The target is a DUF7344 domain-containing protein from Natronolimnobius, possibly just one domain of it. The site is a mostly helical surface mixing hydrophobic and charged side chains, and the binder is a 121-residue nanobody.

Target sequence: MNRTDTVHILASADRQIVLDELLVRNEELAVETLSEIVAARRHKLSPESVTETMVKQAQIRLVHEHLPTLADAGIINVSWSTQTITLCDGENTTRLLETAAELDNWPPADLQEPSRRKH

Starting binder: QVQLQESGGGVVGPGGSLRLACAFSGRISDNLLVAWFRQTPGEERDFVAAITSDGEVTSYGDFVEGRFTITRDNAKNTVNLQMNFLKPEDTADYYCAAGDERKLGPDYEYWGQGTQVTVSS

Predicted structure:
Amino acid sequence: MNRTDTVHILASADRQIVLDELLVRNEELAVETLSEIVAARRHKLSPESVTETMVKQAQIRLVHEHLPTLADAGIINVSWSTQTITLCDGENTTRLLETAAELDNWPPADLQEPSRRKH
Amino acid sequence: QVQLQESGGGVVGPGGSLRLACAFSGRISDNLLVAWFRQTPGEERDFVAAITSDGEVTSYGDFVEGRFTITRDNAKNTVNLQMNFLKPEDTADYYCAAGDERKLGPDYEYWGQGTQVTVSS
Repeated sequence: MNRTDTVHILASADRQIVLDELLVRNEELAVETLSEIVAARRHKLSPESVTETMVKQAQIRLVHEHLPTLADAGIINVSWSTQTITLCDGENTTRLLETAAELDNWPPADLQEPSRRKH
Repeated sequence: QVQLQESGGGVVGPGGSLRLACAFSGRISDNLLVAWFRQTPGEERDFVAAITSDGEVTSYGDFVEGRFTITRDNAKNTVNLQMNFLKPEDTADYYCAAGDERKLGPDYEYWGQGTQVTVSS
């Protein structure tokens, strides 16, 4: 995976949120759970304040664009039968994260709080 | 069972407009999500747009960049895709697809036959 591909992947706020959550949690996530997280972070709301409409909008974008993009790049594994996602532990993921660390805007602005991310 | 039929494809010049329609019939559930995809020969299918059963939630692929608008008329059982400022790279077969909005995944249950859009210089 070249640098142009990594920059393209990181150009989406939703994809940045997905990567950050998978790194922080270091566990398998349900698509619905990830959709709730993306909706909350995009709107800067607590999970309890997120509406079903916001979650559905995030889920549609995740399912059709963001998850396939990340999976095709070898960054995540998606199981559609169980509706679950894991981060791939491989060269492409390592290279993507190295590129992300070089960017001033990584993670997304709502994710730059010190208490949330530990390097 | 749901059946889908696309119409409105054709040939236009760059910067032109087309309006695609997807007519759906059969057993129409209250949770029918309708989406548009496009595909060029030898390439993977691209997500274009989706609209929920009540018309309240829409989503677009990044390449759309505000140029397309998806709308839904449940009285006529149609979904429309208004395509403006068309570029040669928009040339593709456009497919309407439908599935249960409560069980979202990359594979839709119902597909139309496709309608060709050609944007030529």

Numbering runs sequentially along each chain, without an antibody scheme. Every structure and outcome here reflects a computed view of the interface, and none is a lab measurement.

Initially, the binder's CDR2 lies against target T53, K56, Q57 and I60, framework F37 and F47 meet target H64, and CDR3 reaches target V63, W80 and Q83. Each step makes substitutions in the best design so far, and they carry forward only where I say so.

## Step 1: positions 57 and 108

The substitutions are V to S at position 57, which touches target T53 and Q57, and Y to T at 108, which hydrogen-bonds to target H64. With these installed, the binder is predicted to be far inferior. No reliable pose emerges, perhaps because both side chains lose packing surface.

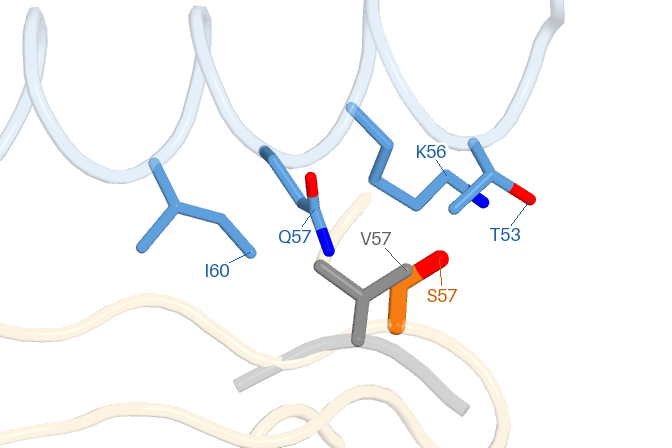
V to S at 57 (old side chain gray, new orange) beside target T53, K56, Q57 and I60 (blue). Here and below, any dashes link polar atoms that lie close in one sampled model; the text counts only contacts that most of the models share.

## Step 2: positions 59 and 106

S to D at position 59 and P to L at 106 change residues resting on target I60 and W80, respectively. The modelled hold is essentially unchanged. Binder D59 forms a salt bridge with target R61, and L106 adds target V63 and Q83, but a lost backbone hydrogen bond to Q83 may offset this.

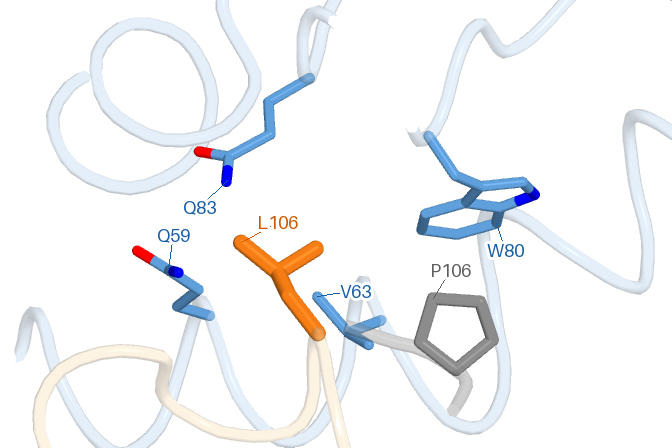
P to L at 106 near target V63, W80 and Q83, with the old binder overlaid on the new pose.

## Step 3: positions 56 and 103

E to R at position 56 and K to R at 103 replace residues without steady target contacts. Predicted binding improves, and both carry forward. Binder R103 hydrogen-bonds to the backbone of target S81 and leans on target Q83, while R56 has no steady partner. The new CDR3 contacts plausibly help, though neither substitution is tested alone.

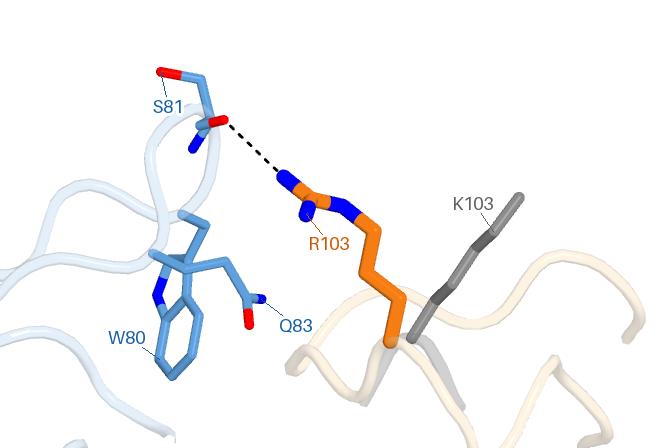
K to R at 103 beside target W80, S81 and Q83.

## Step 4: positions 106 and 108

Next come P to A at position 106, which sits on target W80, and Y to W at 108, on target H64. Carrying these, the binder is expected to attach much less firmly. Alanine loses W80, and tryptophan touches H64 without the hydrogen bond. Binder F37 also leaves H64, suggesting disturbed packing.

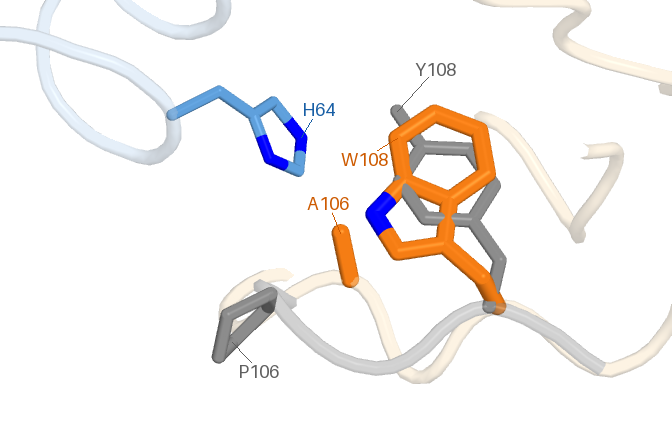
P to A at 106 and Y to W at 108 near target H64, with the old binder overlaid on the new pose.

## Step 5: positions 102 and 105

R to K at position 102 replaces a residue grazing target K56, and G to N at 105 one grazing target V63, H64 and W80. The prediction is an equivalent binder. Lysine finds no steady partner, and asparagine settles against W80, apparently adding little.

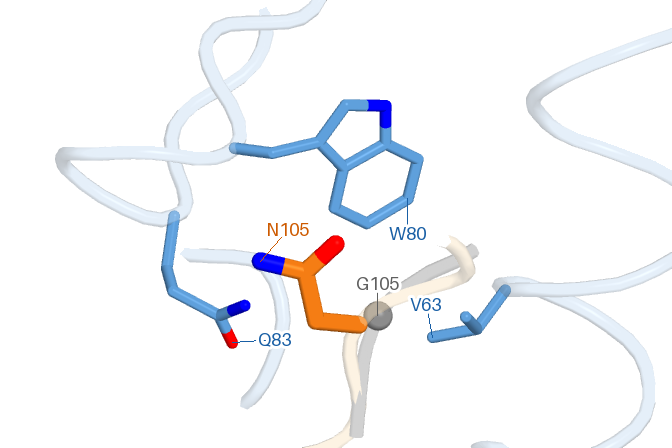
G to N at 105 beside target V63, W80 and Q83.

## Step 6: positions 58 and 104

T to N at position 58, which has a backbone hydrogen bond with target Q57, accompanies L to D at 104, which nestles against target Q59, I60 and V63. The computed hold loosens sharply, and the binder cannot be placed with confidence. Putting a charge against that largely hydrophobic patch is a likely cost.

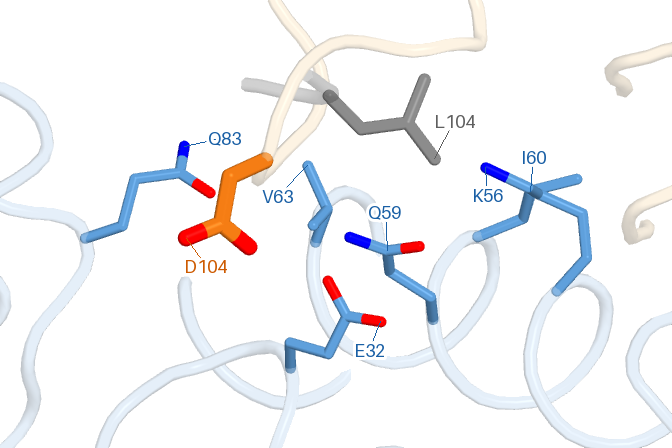
L to D at 104, overlaid on the earlier pose, near target Q59, I60 and V63.

## Step 7: positions 59 and 105

This step makes S to V at position 59, against target I60, and G to T at 105, which skims target V63, H64 and W80. Modelled binding improves, and both are kept. Valine spans target Q57, I60 and R61, while threonine meets W80. These modest branched side chains probably fill spare room.

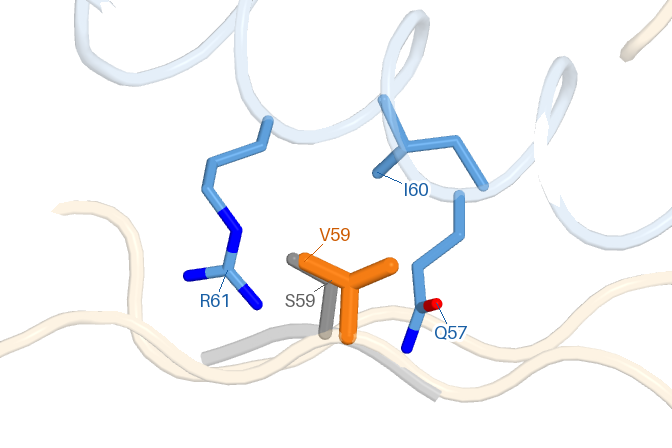
S to V at 59 beside target Q57, I60 and R61.

## Step 8: positions 59, 103 and 106

V to N at position 59 alters the contact with target Q57, I60 and R61. It comes with R to N at 103, now only brushing target S81, and P to F at 106, on target W80. The binder is predicted to attach far less firmly. Binder N59 keeps its neighbours, but F106 leaves W80 for the helix bearing target I60 and H64, possibly distorting CDR3.

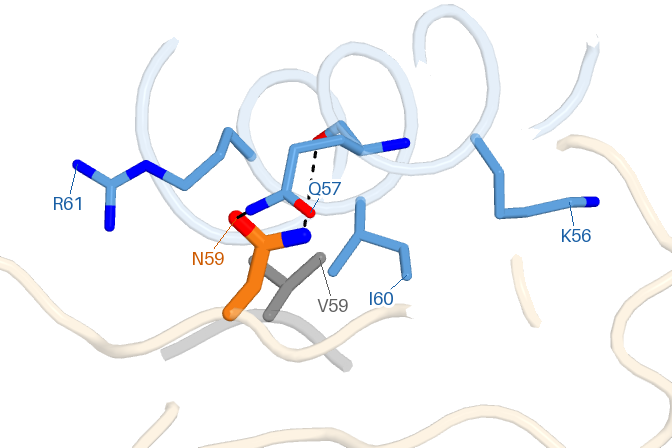
V to N at 59 beside target Q57, I60 and R61.

## Step 9: positions 57 and 106

V to Y at position 57, against target T53, K56 and Q57, is paired with P to R at 106, against target W80. The computed result is a far inferior binder, with no trustworthy pose. Either larger side chain might be hard to accommodate.

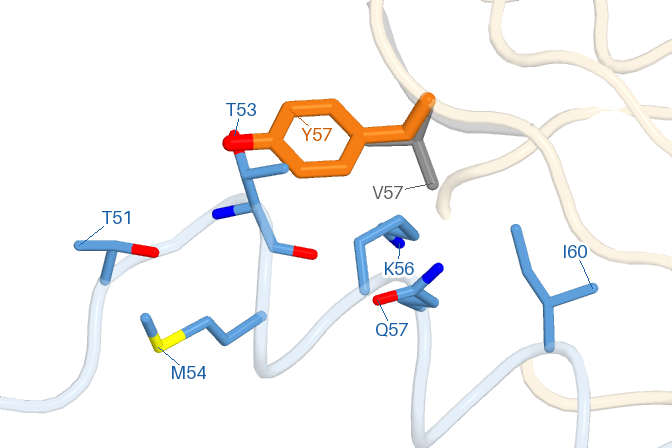
V to Y at 57, overlaid on the earlier pose, near target T53, K56 and Q57.

## Step 10: positions 50, 59 and 108

A to W at position 50, which grazes target I60, joins V to L at 59, on target Q57, I60 and R61, and Y to E at 108, on target H64. The predicted hold loosens greatly. The pose is uncertain, so crowding near I60 and lost packing at H64 are only guesses.

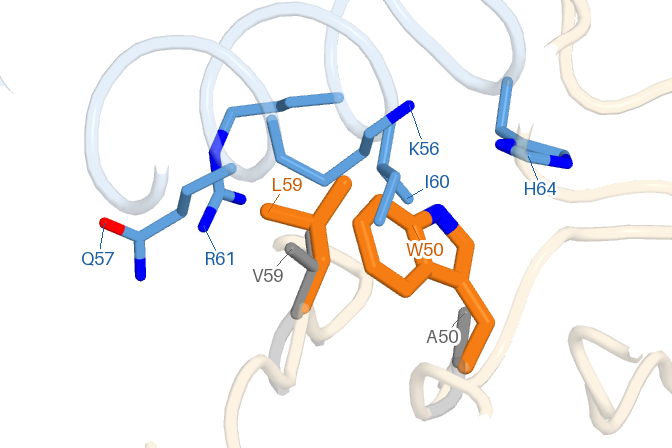
V to L at 59 and A to W at 50, overlaid on the earlier pose, near target Q57, I60 and R61.

## Step 11: positions 33 and 57

L to F at position 33 enlarges a CDR1 residue skimming target I60, and V to W at 57 one lying on target T53, K56 and Q57. Modelled binding deteriorates severely. Tryptophan trades target Q57 for E52. Binder F33 reaches target I60 and H64 while F37 loses H64, suggesting that added bulk displaces existing contacts.

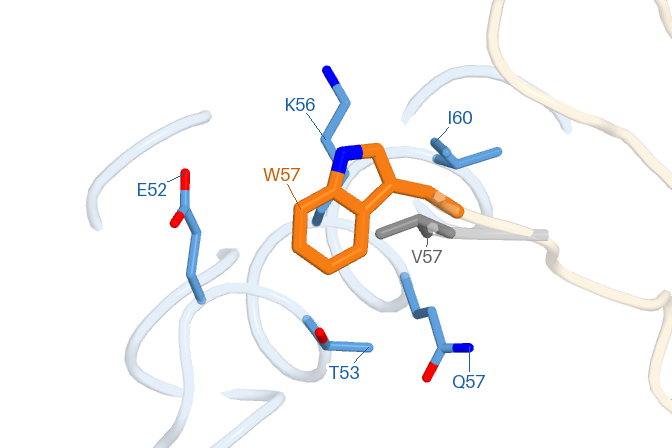
V to W at 57 beside target E52, T53 and K56.

## Step 12: positions 59 and 104

Here V to L at position 59, on target Q57, I60 and R61, accompanies L to F at 104, on target Q59, I60 and V63. Expected attachment is much less firm. Position 59 loses Q57, and 104 loses I60 and V63, so the larger shapes seem to fit poorly.

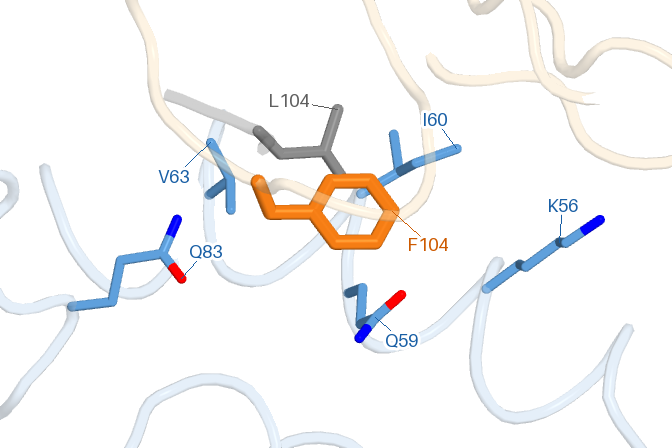
L to F at 104 beside target Q59, I60 and V63.

## Step 13: positions 50 and 105

The substitutions are A to G at position 50, lightly touching target I60, and T to F at 105, on target W80. With them installed, the binder is predicted to be inferior. Phenylalanine keeps W80, but glycine has no steady contact, and binder Y60 and D62 lose their bonds to target R61. The framework may have shifted.

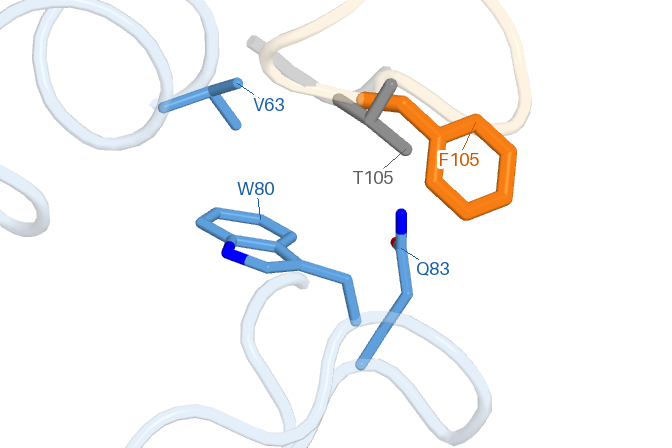
T to F at 105 beside target V63, W80 and Q83.

## Step 14: positions 56 and 108

R to E at position 56 reverts a residue grazing target T53, while Y to F at 108 removes the hydroxyl from a hydrogen-bond partner of target H64. The computed hold stays about the same. Phenylalanine still lies against H64, suggesting that the hydrogen bond is dispensable, as binder R56 may be.

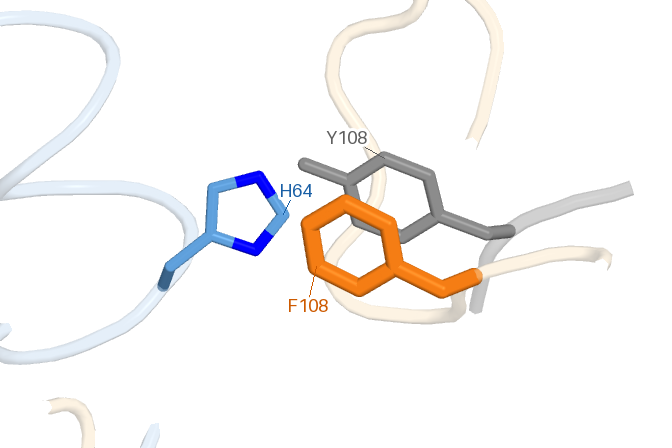
Y to F at 108 beside target H64.

## Step 15: positions 33, 58 and 104

This step combines L to F at position 33, near target I60, T to A at 58, backbone-bonded to target Q57, and L to F at 104, on target Q59, I60 and V63. Predicted binding deteriorates markedly. The Q57 bond goes, binder F104 loses I60, and F33 again gains target H64 as F37 loses it. Any of these could contribute.

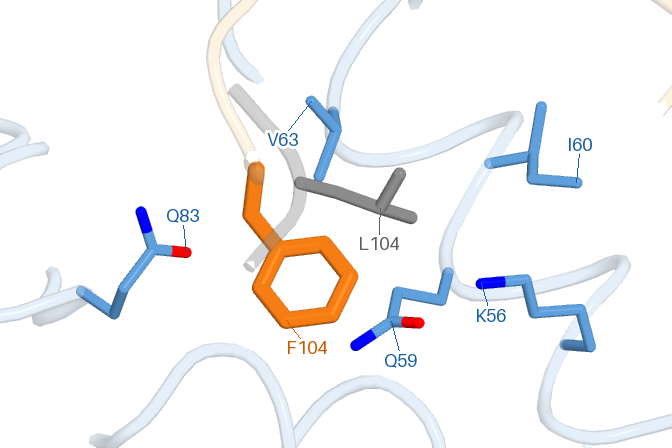
L to F at 104 among target Q59, I60, V63 and Q83.

## Step 16: positions 59, 107 and 108

V to A at position 59, on target Q57, I60 and R61, comes with D to Y at 107, which has no steady contact, and Y to M at 108, on target H64. The binder is expected to attach more firmly, and all three carry forward.

Alanine keeps only I60, methionine lies against H64, and tyrosine finds no steady partner. Binder F47 gains target I60, D62 bonds to target S12, and L104 exchanges target I60 and V63 for V31. The interface may settle better overall, but the contacts single out no cause.

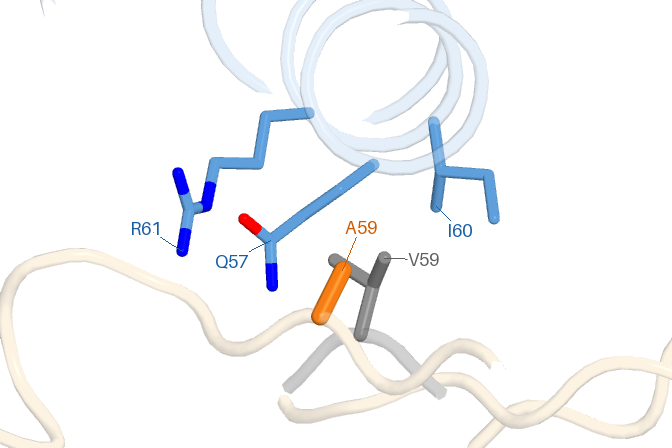
V to A at 59 beside target Q57, I60 and R61.

## Step 17: positions 33, 57 and 106

L to H at position 33, brushing target I60 and H64, joins V to S at 57, on target T53, K56 and Q57, and P to F at 106, on target V63 and W80. The prediction is a far inferior binder. Histidine hydrogen-bonds to H64, but serine scarcely reaches the target and phenylalanine moves to I60. The lost packing probably outweighs the new bond.

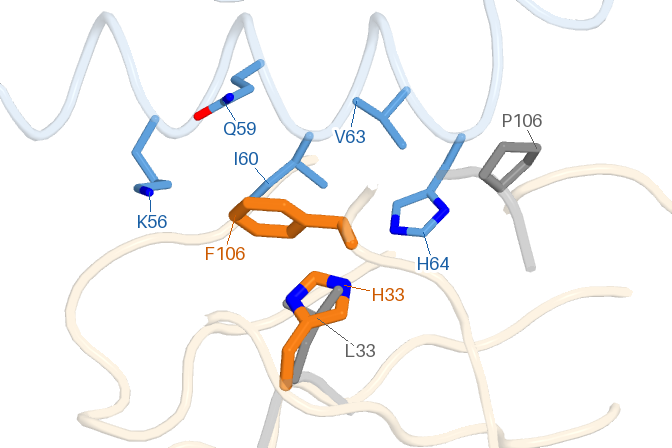
P to F at 106 and L to H at 33 near target I60 and H64, with the old binder overlaid on the new pose.

## Step 18: positions 52, 56 and 57

CDR2 receives T to D at position 52, grazing target K56 and I60, R to Q at 56, grazing target T53, and V to E at 57, on target T53, K56 and Q57. The modelled hold loosens greatly. Aspartate pairs with K56 and glutamate bonds to T53, but binder positions 57 and 58 both lose Q57. The new polar contacts may not repay the cost of shedding water.

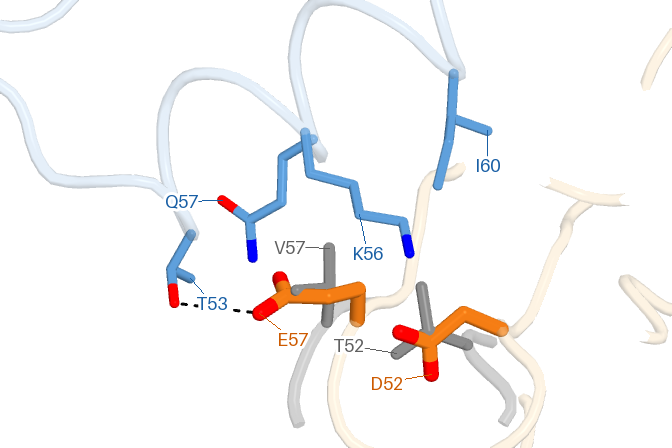
V to E at 57 and T to D at 52 beside target T53, K56 and Q57.

## Step 19: positions 104 and 105

L to M at position 104, now on target V31, Q59 and Q83, accompanies T to S at 105, which skims target V63, H64 and W80. Predicted binding remains comparable. Methionine keeps leucine's partners and adds target E32, while serine meets W80. Both likely preserve enough of the original chemistry.

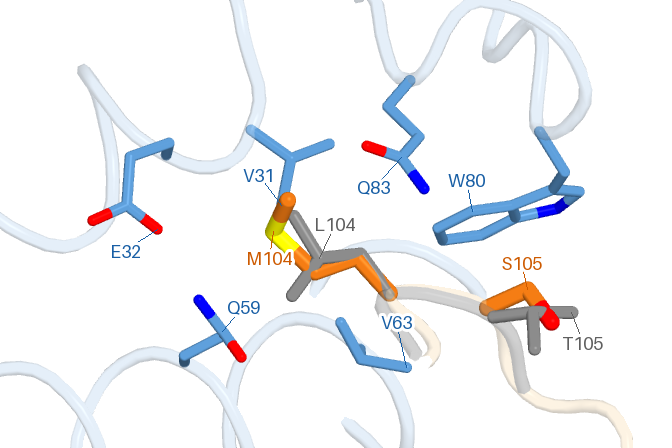
L to M at 104 and T to S at 105 beside target V31, E32, Q59 and W80.

## The resulting design

The best design overall comes from step 16: QVQLQESGGGVVGPGGSLRLACAFSGRISDNLLVAWFRQTPGEERDFVAAITSDGRVTAYGDFVEGRFTITRDNAKNTVNLQMNFLKPEDTADYYCAAGDERRLTPYMEYWGQGTQVTVSS

It differs from the start by R56, A59, R103, T105, Y107 and M108, and is predicted to bind far better, with a confidently modelled interface.

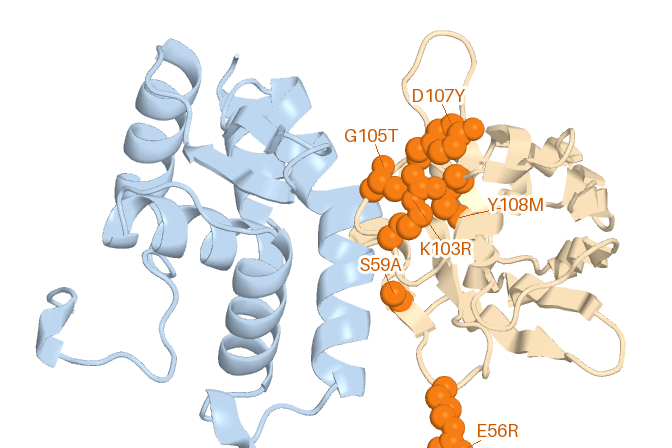
The whole complex, with the target pale blue, the binder pale orange and the changed side chains as orange spheres.

## What this target wants

Substitutions always come in groups here, so preferences at single positions are inferences. The predictions favor hydrophobic packing around target I60 and H64, supplied by binder F37, F47, a small A or V at 59, and M, Y or F at 108. In CDR2 they favor keeping V57 and T58 against target Q57. In CDR3 they favor L or M at 104, a modest polar residue at 105, and P or L at 106 facing target W80. Arginine at 103 may help too.

The predictions disfavor designs with aromatic bulk at binder positions 33, 50, 57, 104 or 106, or acids at 57, 104 or 108. Every design replacing V57 fares much worse, and an added salt bridge does not by itself signal stronger predicted binding.